Target, an acyl carrier protein from Bacteroidota: MNEERYHQLRDIIQIYLPEDVSVTDISKESHFTNELNINSAHLVDIVLDVEDAFDIMLENEDMEQMQTVGDALDIIETKLAKK

Starting design, a 94-residue minibinder: GRRVRAAVEAERRPPYVTVRLRVRDLDTGREYSLEAEYDEARGELVRIVPRGGIPRDLLRVLRDFVRALVLRILAEGDDAPRVFEAELLVRYRQ

Structure prediction before any mutation:
């Protein structure tokens, strides 16, 4: 896994963090909704920004399985490997 | 591109605008729906609930359409409910 890809993902997530959550609190174990307090509209925004940034296509099933930052990173790596 | 038809219901009750879409892909006949909520105090969408397995390229078009519609509603300043149909063009990525 490329550390640059993790930082790219973290930069995307940071855009949508609520005011009371610091980007320094993000880890691979962080849950988008339960711990980072990201609402469903912003989760959609994150998914679409990830598709654009990494030039990949996420499926509905991927979105359903994407609960943590680590989940998102694993999905990104899998899609990139299949390009 | 592909064309979809959206039946749109939108209502402004400050500080919120709610939009409901019923969407049909005119090429496949597949049907989807989407509910969205815009928070005027935050200046952004705060809720999107897609149903029916909306493809990601279509979801992008619908999100952008909802944002544009909300901005028009706010600019008009009229709280009357809006009910109409629109056709949208969607370009799917490979």
């Amino acid at each position: 896994m490329n550390e640059e890809r993790y930082h790219q993902l973290r930069d995307i997530i940071q855009i949508y963090l609520p005011e009371d959550v610091s980007v320094t609190d993000i880890s691979k174990e962080s849950h988008f909704t339960n711990e980072l307090n990201i609402n469903s509209a912003h989760l959609v925004d994150i998914v679409l920004d990830v598709e654009d940034a990494f030039d990949i296509m996420l499926e509905n099933e991927d979105m359903e399985q994407m609960q943590t930052v680590g989940d998102a990173l694993d999905i990104i790596e899998t899609k990139l490997a299949k390009k | 591109g592909r064309r979809v038809r959206a039946a749109v219901e939108a209502e402004r009750r400050p500080p919120y605008v709610t939009v409901r879409l019923r969407v049909r892909d005119l090429d496949t006949g597949r049907e989807y729906s989407l509910e969205a909520e815009y928070d005027e105090a935050r200046g952004e969408l705060v809720r999107i609930v897609p149903r029916g397995g909306i493809p990601r390229d279509l979801l992008r078009v619908l999100r952008d359409f909802v944002r544009a519609l909300v901005l028009r509603i706010l600019a008009e300043g009229d709280d009357a409910p809006r009910v109409f149909e629109a056709e949208l063009l969607v370009r799917y990525r490979q």

The site was a mostly helical stretch of the target from Asn39 to Met63. It combined nonpolar side chains (Ala41, Val44, Val47, Leu48, Met63) with acidic ones (Asp45, Glu51, Asp52, Asp55, Glu59), and the binder faced it with its fourth strand, its first helix and some loop residues. All structures and binding effects here, however plausible, were computed rather than measured.

The first design carried R56M and was predicted to bind far better than the starting design. In the binder's helix, Arg56 had rested against target Glu51 and Met63 and hydrogen-bonded to Asn60. Met56 lay against target Val47 and Glu59 instead, while binder Arg93 lost its salt bridge to target Asp52. A flexible nonpolar side chain near Val47 was apparently worth more than those polar contacts. This became the running best.

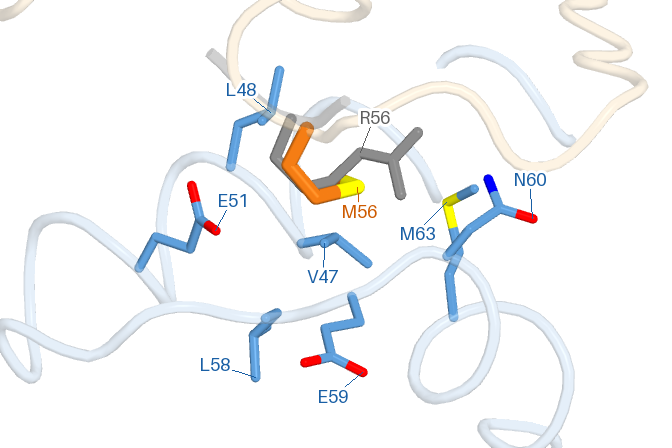
R56M near target Val47, Glu51, Glu59, Asn60 and Met63, with the old side chain in gray, the new one in orange and target residues in blue. In every panel, a dashed line is a polar contact in that particular model; only those that persist from model to model count as bonds in the text.

When R67H was made, the binder was expected to bind far worse. Arg67, further along the helix, had formed a salt bridge with target Asp45. Histidine, shorter and mostly neutral, found no lasting partner, although that did not establish the missing bridge as the cause.

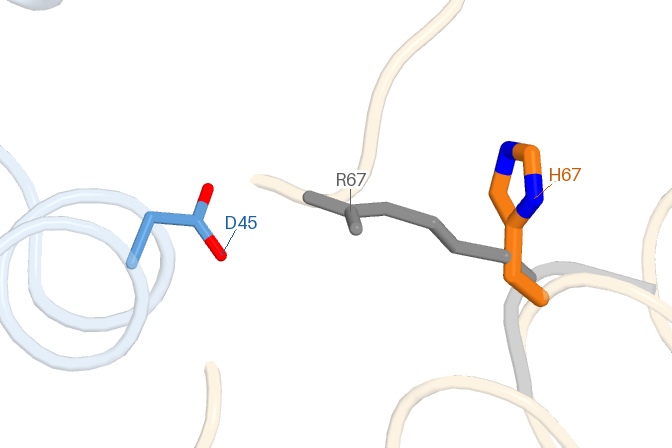
R67H beside target Asp45.

Predicted affinity following I54Y turned out far lower. Ile54, in a binder loop, had only grazed target Asn60, whereas tyrosine leaned on it and made a backbone hydrogen bond to it. Binder Gly52 also bonded to Asn60, and binder Pro50 met target Met63. However, binder Asp57 came close to target Glu51, and repulsion between the two acids may have outweighed the added contacts.

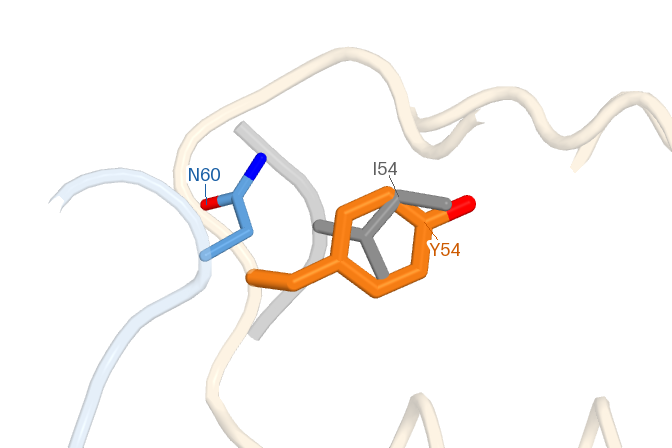
I54Y beside target Asn60.

With I54D and L59I in place, the target was engaged worse than by the running best, according to the prediction. Asp54 hydrogen-bonded to the backbone of target Asn60 but put a negative charge near target Glu59. In the binder's helix, Leu59 had touched both Val44 and Met63 of the target, while isoleucine reached only Val44. Repulsion, reduced packing or both could have been responsible.

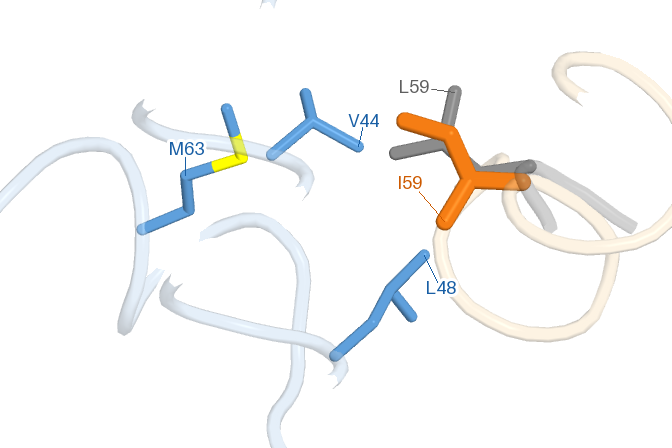
L59I among target Val44, Leu48 and Met63.

When R67W went ahead, the running best remained the better predicted binder. The salt bridge from binder Arg67 to target Asp45 disappeared, and the bulky, uncharged tryptophan made no stable contact in its place. The setback was smaller than with histidine.

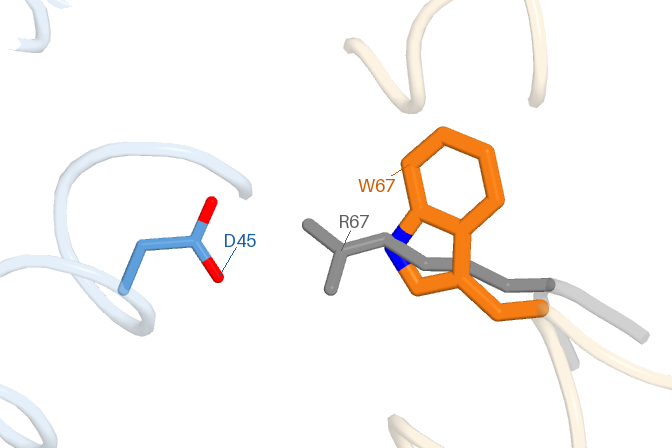
R67W beside target Asp45.

Versus the running best, R63K was computed to bind far worse. Arg63 in the binder's helix had paired with target Asp45 and lain against Leu48. Lysine kept the salt bridge but rested on target Val44 instead. Binder Arg67 also lost its bridge to Asp45, while binder Arg93 regained one to target Asp52. Positive charge alone seemed insufficient at position 63, where arginine's reach and broad, flat tip probably mattered.

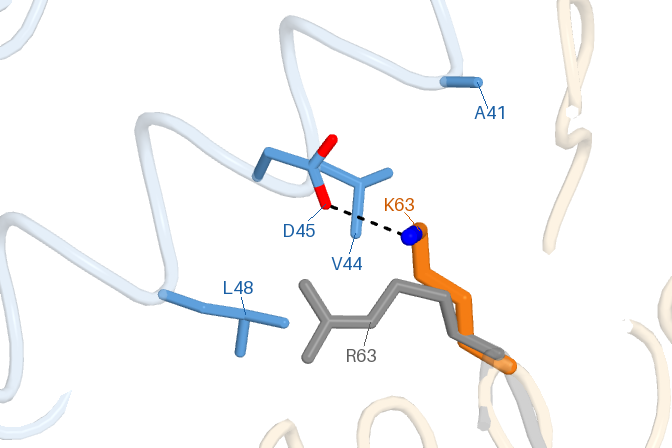
R63K with target Ala41, Val44, Asp45 and Leu48.

Once E44D and L59F were made together, the binder was predicted to bind far worse. Glu44 on the binder's strand had hydrogen-bonded to target His42, and binder Leu59 had sat against target Val44 and Met63. The mutations shortened one side chain and enlarged the other. This design could not be placed reliably on the target, so there were no new contacts to interpret.

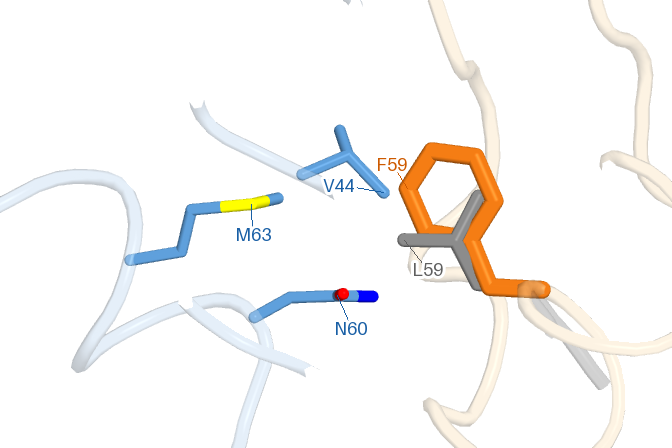
L59F near target Val44, Asn60 and Met63.

Computed affinity following L59F alone came out far lower, again without a trustworthy binding arrangement. Phenylalanine was therefore enough to do the damage without E44D. Its rigid ring may not have fitted where leucine met target Val44 and Met63.

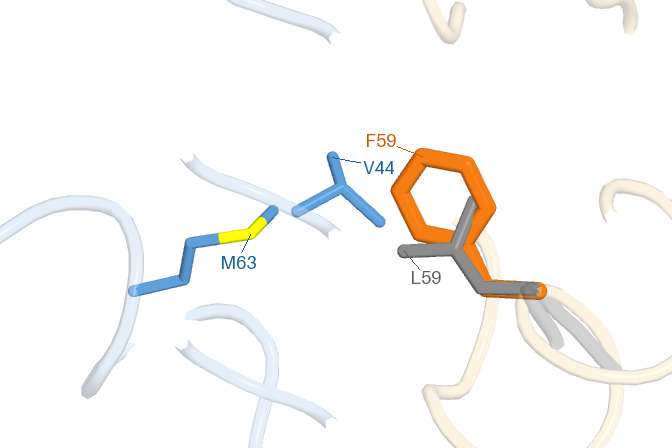
L59F with target Val44 and Met63.

With M56K in place, modelled binding was far weaker than for the running best. Lysine gave up methionine's contacts with target Val47 and Glu59 and returned to the original arginine's pattern, lying against Glu51 and Met63 and hydrogen-bonding to Asn60. Both positive residues thus fared poorly, suggesting that binder position 56 suited nonpolar packing despite the acids nearby.

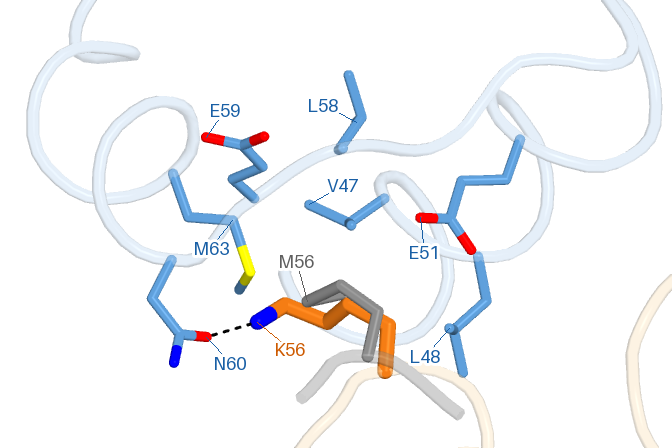
M56K near target Val47, Glu51, Glu59, Asn60 and Met63.

Introducing I48Q left the running best as by far the better predicted binder. Ile48 on the binder's strand had made a backbone hydrogen bond to target Ser40 and nestled against Ala41 and Val44. Glutamine kept the Ser40 and Ala41 contacts and added a hydrogen bond to Ala41's backbone, but lost Val44. A polar amide was probably a poor substitute for covering that valine.

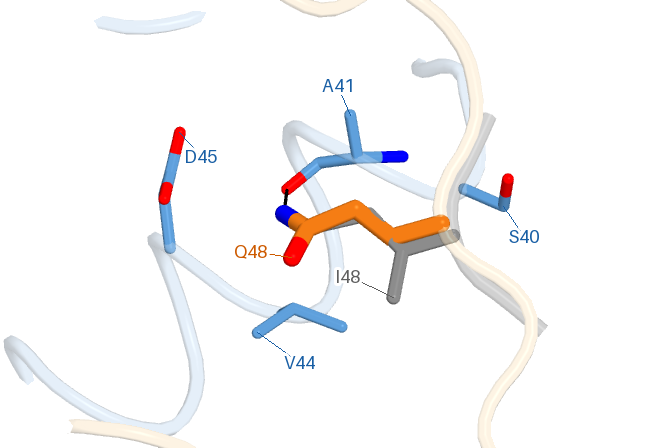
I48Q with target Ser40, Ala41, Val44 and Asp45.

Compared with the running best, I54M was predicted to bind better. Methionine in this binder loop only brushed target Asn60, just as isoleucine had, so the contacts did not explain the gain. The running best now carried I54M and R56M.

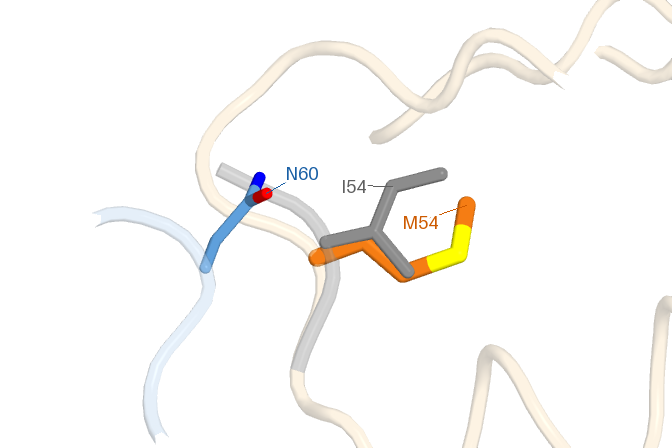
I54M beside target Asn60.

When G53N and L59W were made, the binder was expected to bind far worse, and no dependable model of the complex emerged. Binder Gly53 had been a loop residue in faint contact with target Asn60, while binder Leu59 had met target Val44 and Met63. Crowding by tryptophan would fit the phenylalanine result, but losing glycine's backbone flexibility could also have contributed.

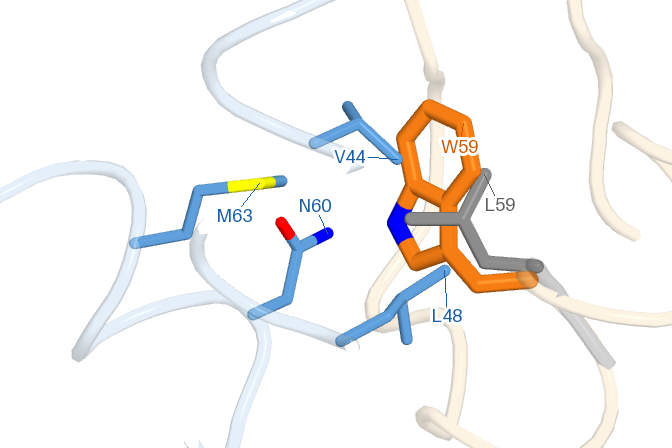
L59W, overlaid on the earlier design's pose, with target Val44, Leu48, Asn60 and Met63.

Predicted affinity following L45M and I48M, both on the binder's strand, turned out higher. Met45 skimmed target Asn39, Ala41 and His42 as leucine had. Met48 preserved the backbone bond to target Ser40 and the packing against Ala41 and, unlike glutamine, Val44. Hydrogen bonds from binder Glu44 to target His42 and from binder Arg60 to the backbone of target Leu48 were lost. The contacts offered no clear reason for the improvement, and neither mutation could be credited alone. Both were carried into the running best.

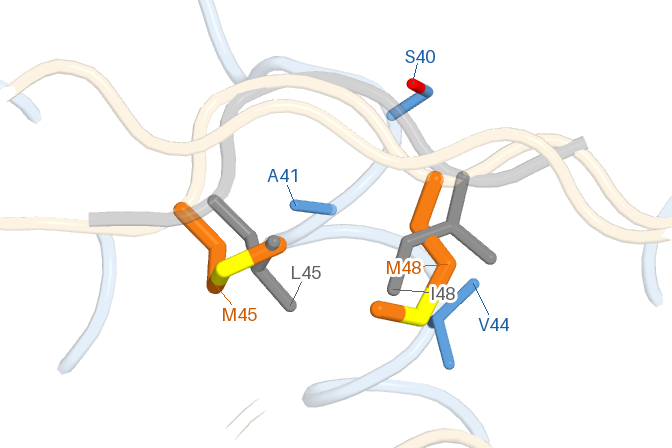
I48M and L45M with target Ser40, Ala41 and Val44.

With M45I and R47L in place, the target was predicted to be engaged far worse than by the running best. Both binder residues had made only glancing contacts, Met45 with target Asn39, Ala41 and His42, and Arg47 with Ser40 and Ala41. The new design's placement was too uncertain to show why changing these peripheral strand positions cost so much.

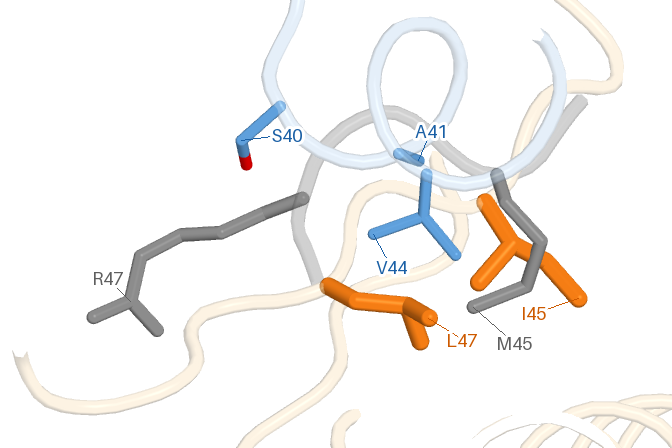
R47L and M45I, overlaid on the earlier design's pose, with target Ser40, Ala41 and Val44.

After R47A and G53T went in, the running best was still the better binder in the calculations. Binder Ala47 remained at the fringe of target Ser40 and Ala41, and binder Thr53 at the fringe of target Asn60, much like the residues they replaced. Less positive charge facing an acidic target, or a stiffer loop, might have been the cause, but the contacts did not say.

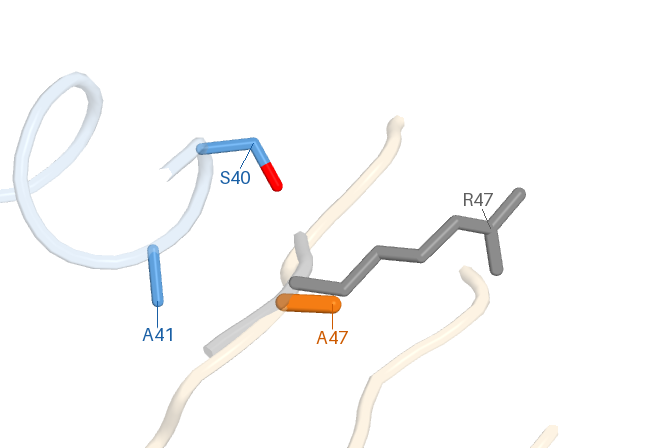
R47A beside target Ser40 and Ala41.

Versus the running best, R67P was predicted to bind about equally well, and it was not carried forward. Proline lost the salt bridge to target Asp45 and made no persistent contact, while binder Glu44 recovered its hydrogen bond to target His42. This was surprising, since proline usually disturbs helices. Histidine and tryptophan had lost the same bridge, so that loss alone could not account for their poorer results.

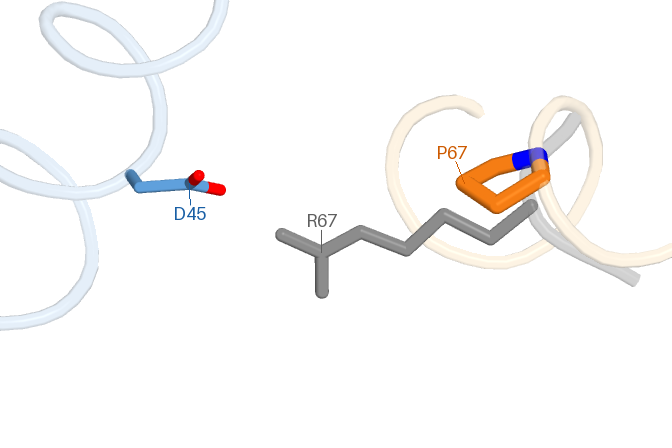
R67P beside target Asp45.

The best design overall carried L45M, I48M, I54M and R56M. Its interface was modelled with confidence, and it was predicted to bind far better than the starting design. Its sequence was: GRRVRAAVEAERRPPYVTVRLRVRDLDTGREYSLEAEYDEARGEMVRMVPRGGMPMDLLRVLRDFVRALVLRILAEGDDAPRVFEAELLVRYRQ

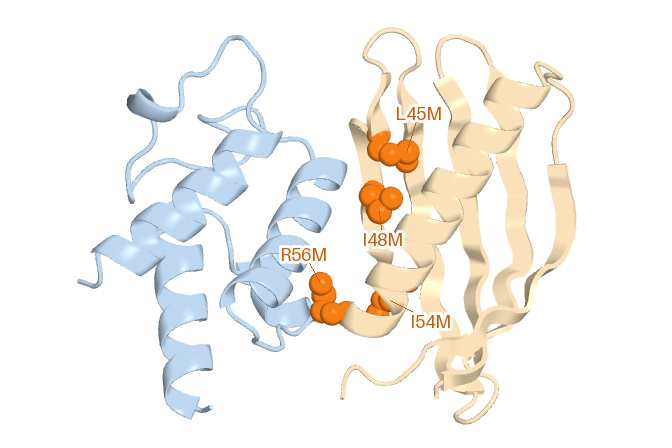
The whole final complex, with the target in pale blue, the binder in pale orange and the side chains that differ from the start as orange spheres.

Taken together, the predictions favored nonpolar, nonaromatic side chains over the target's hydrophobic patch. Binder Met48 covered target Ala41 and Val44 while making a backbone bond to Ser40, binder Met56 lay against target Val47, Leu48 and Glu59, and binder Leu59 met target Val44 and Met63. Methionine was also favored at binder position 54 and accepted at 45.

Around that patch, the favored design answered the target's acids with arginines. Binder Arg63 paired with target Asp45, and lysine was a poor replacement. Binder Arg67 shared that acid, though its bridge appeared dispensable in the proline design. Binder Arg60 paired with target Glu51 and Asp52, and binder Arg93 with target Glu51 and Asp55, but neither was tested by mutation. On the binder, the predictions argued against positive charge at 56, a polar side chain at 48, aromatic rings at 54, 59 or 67, and possibly acidic residues brought close to target Glu51 or Glu59.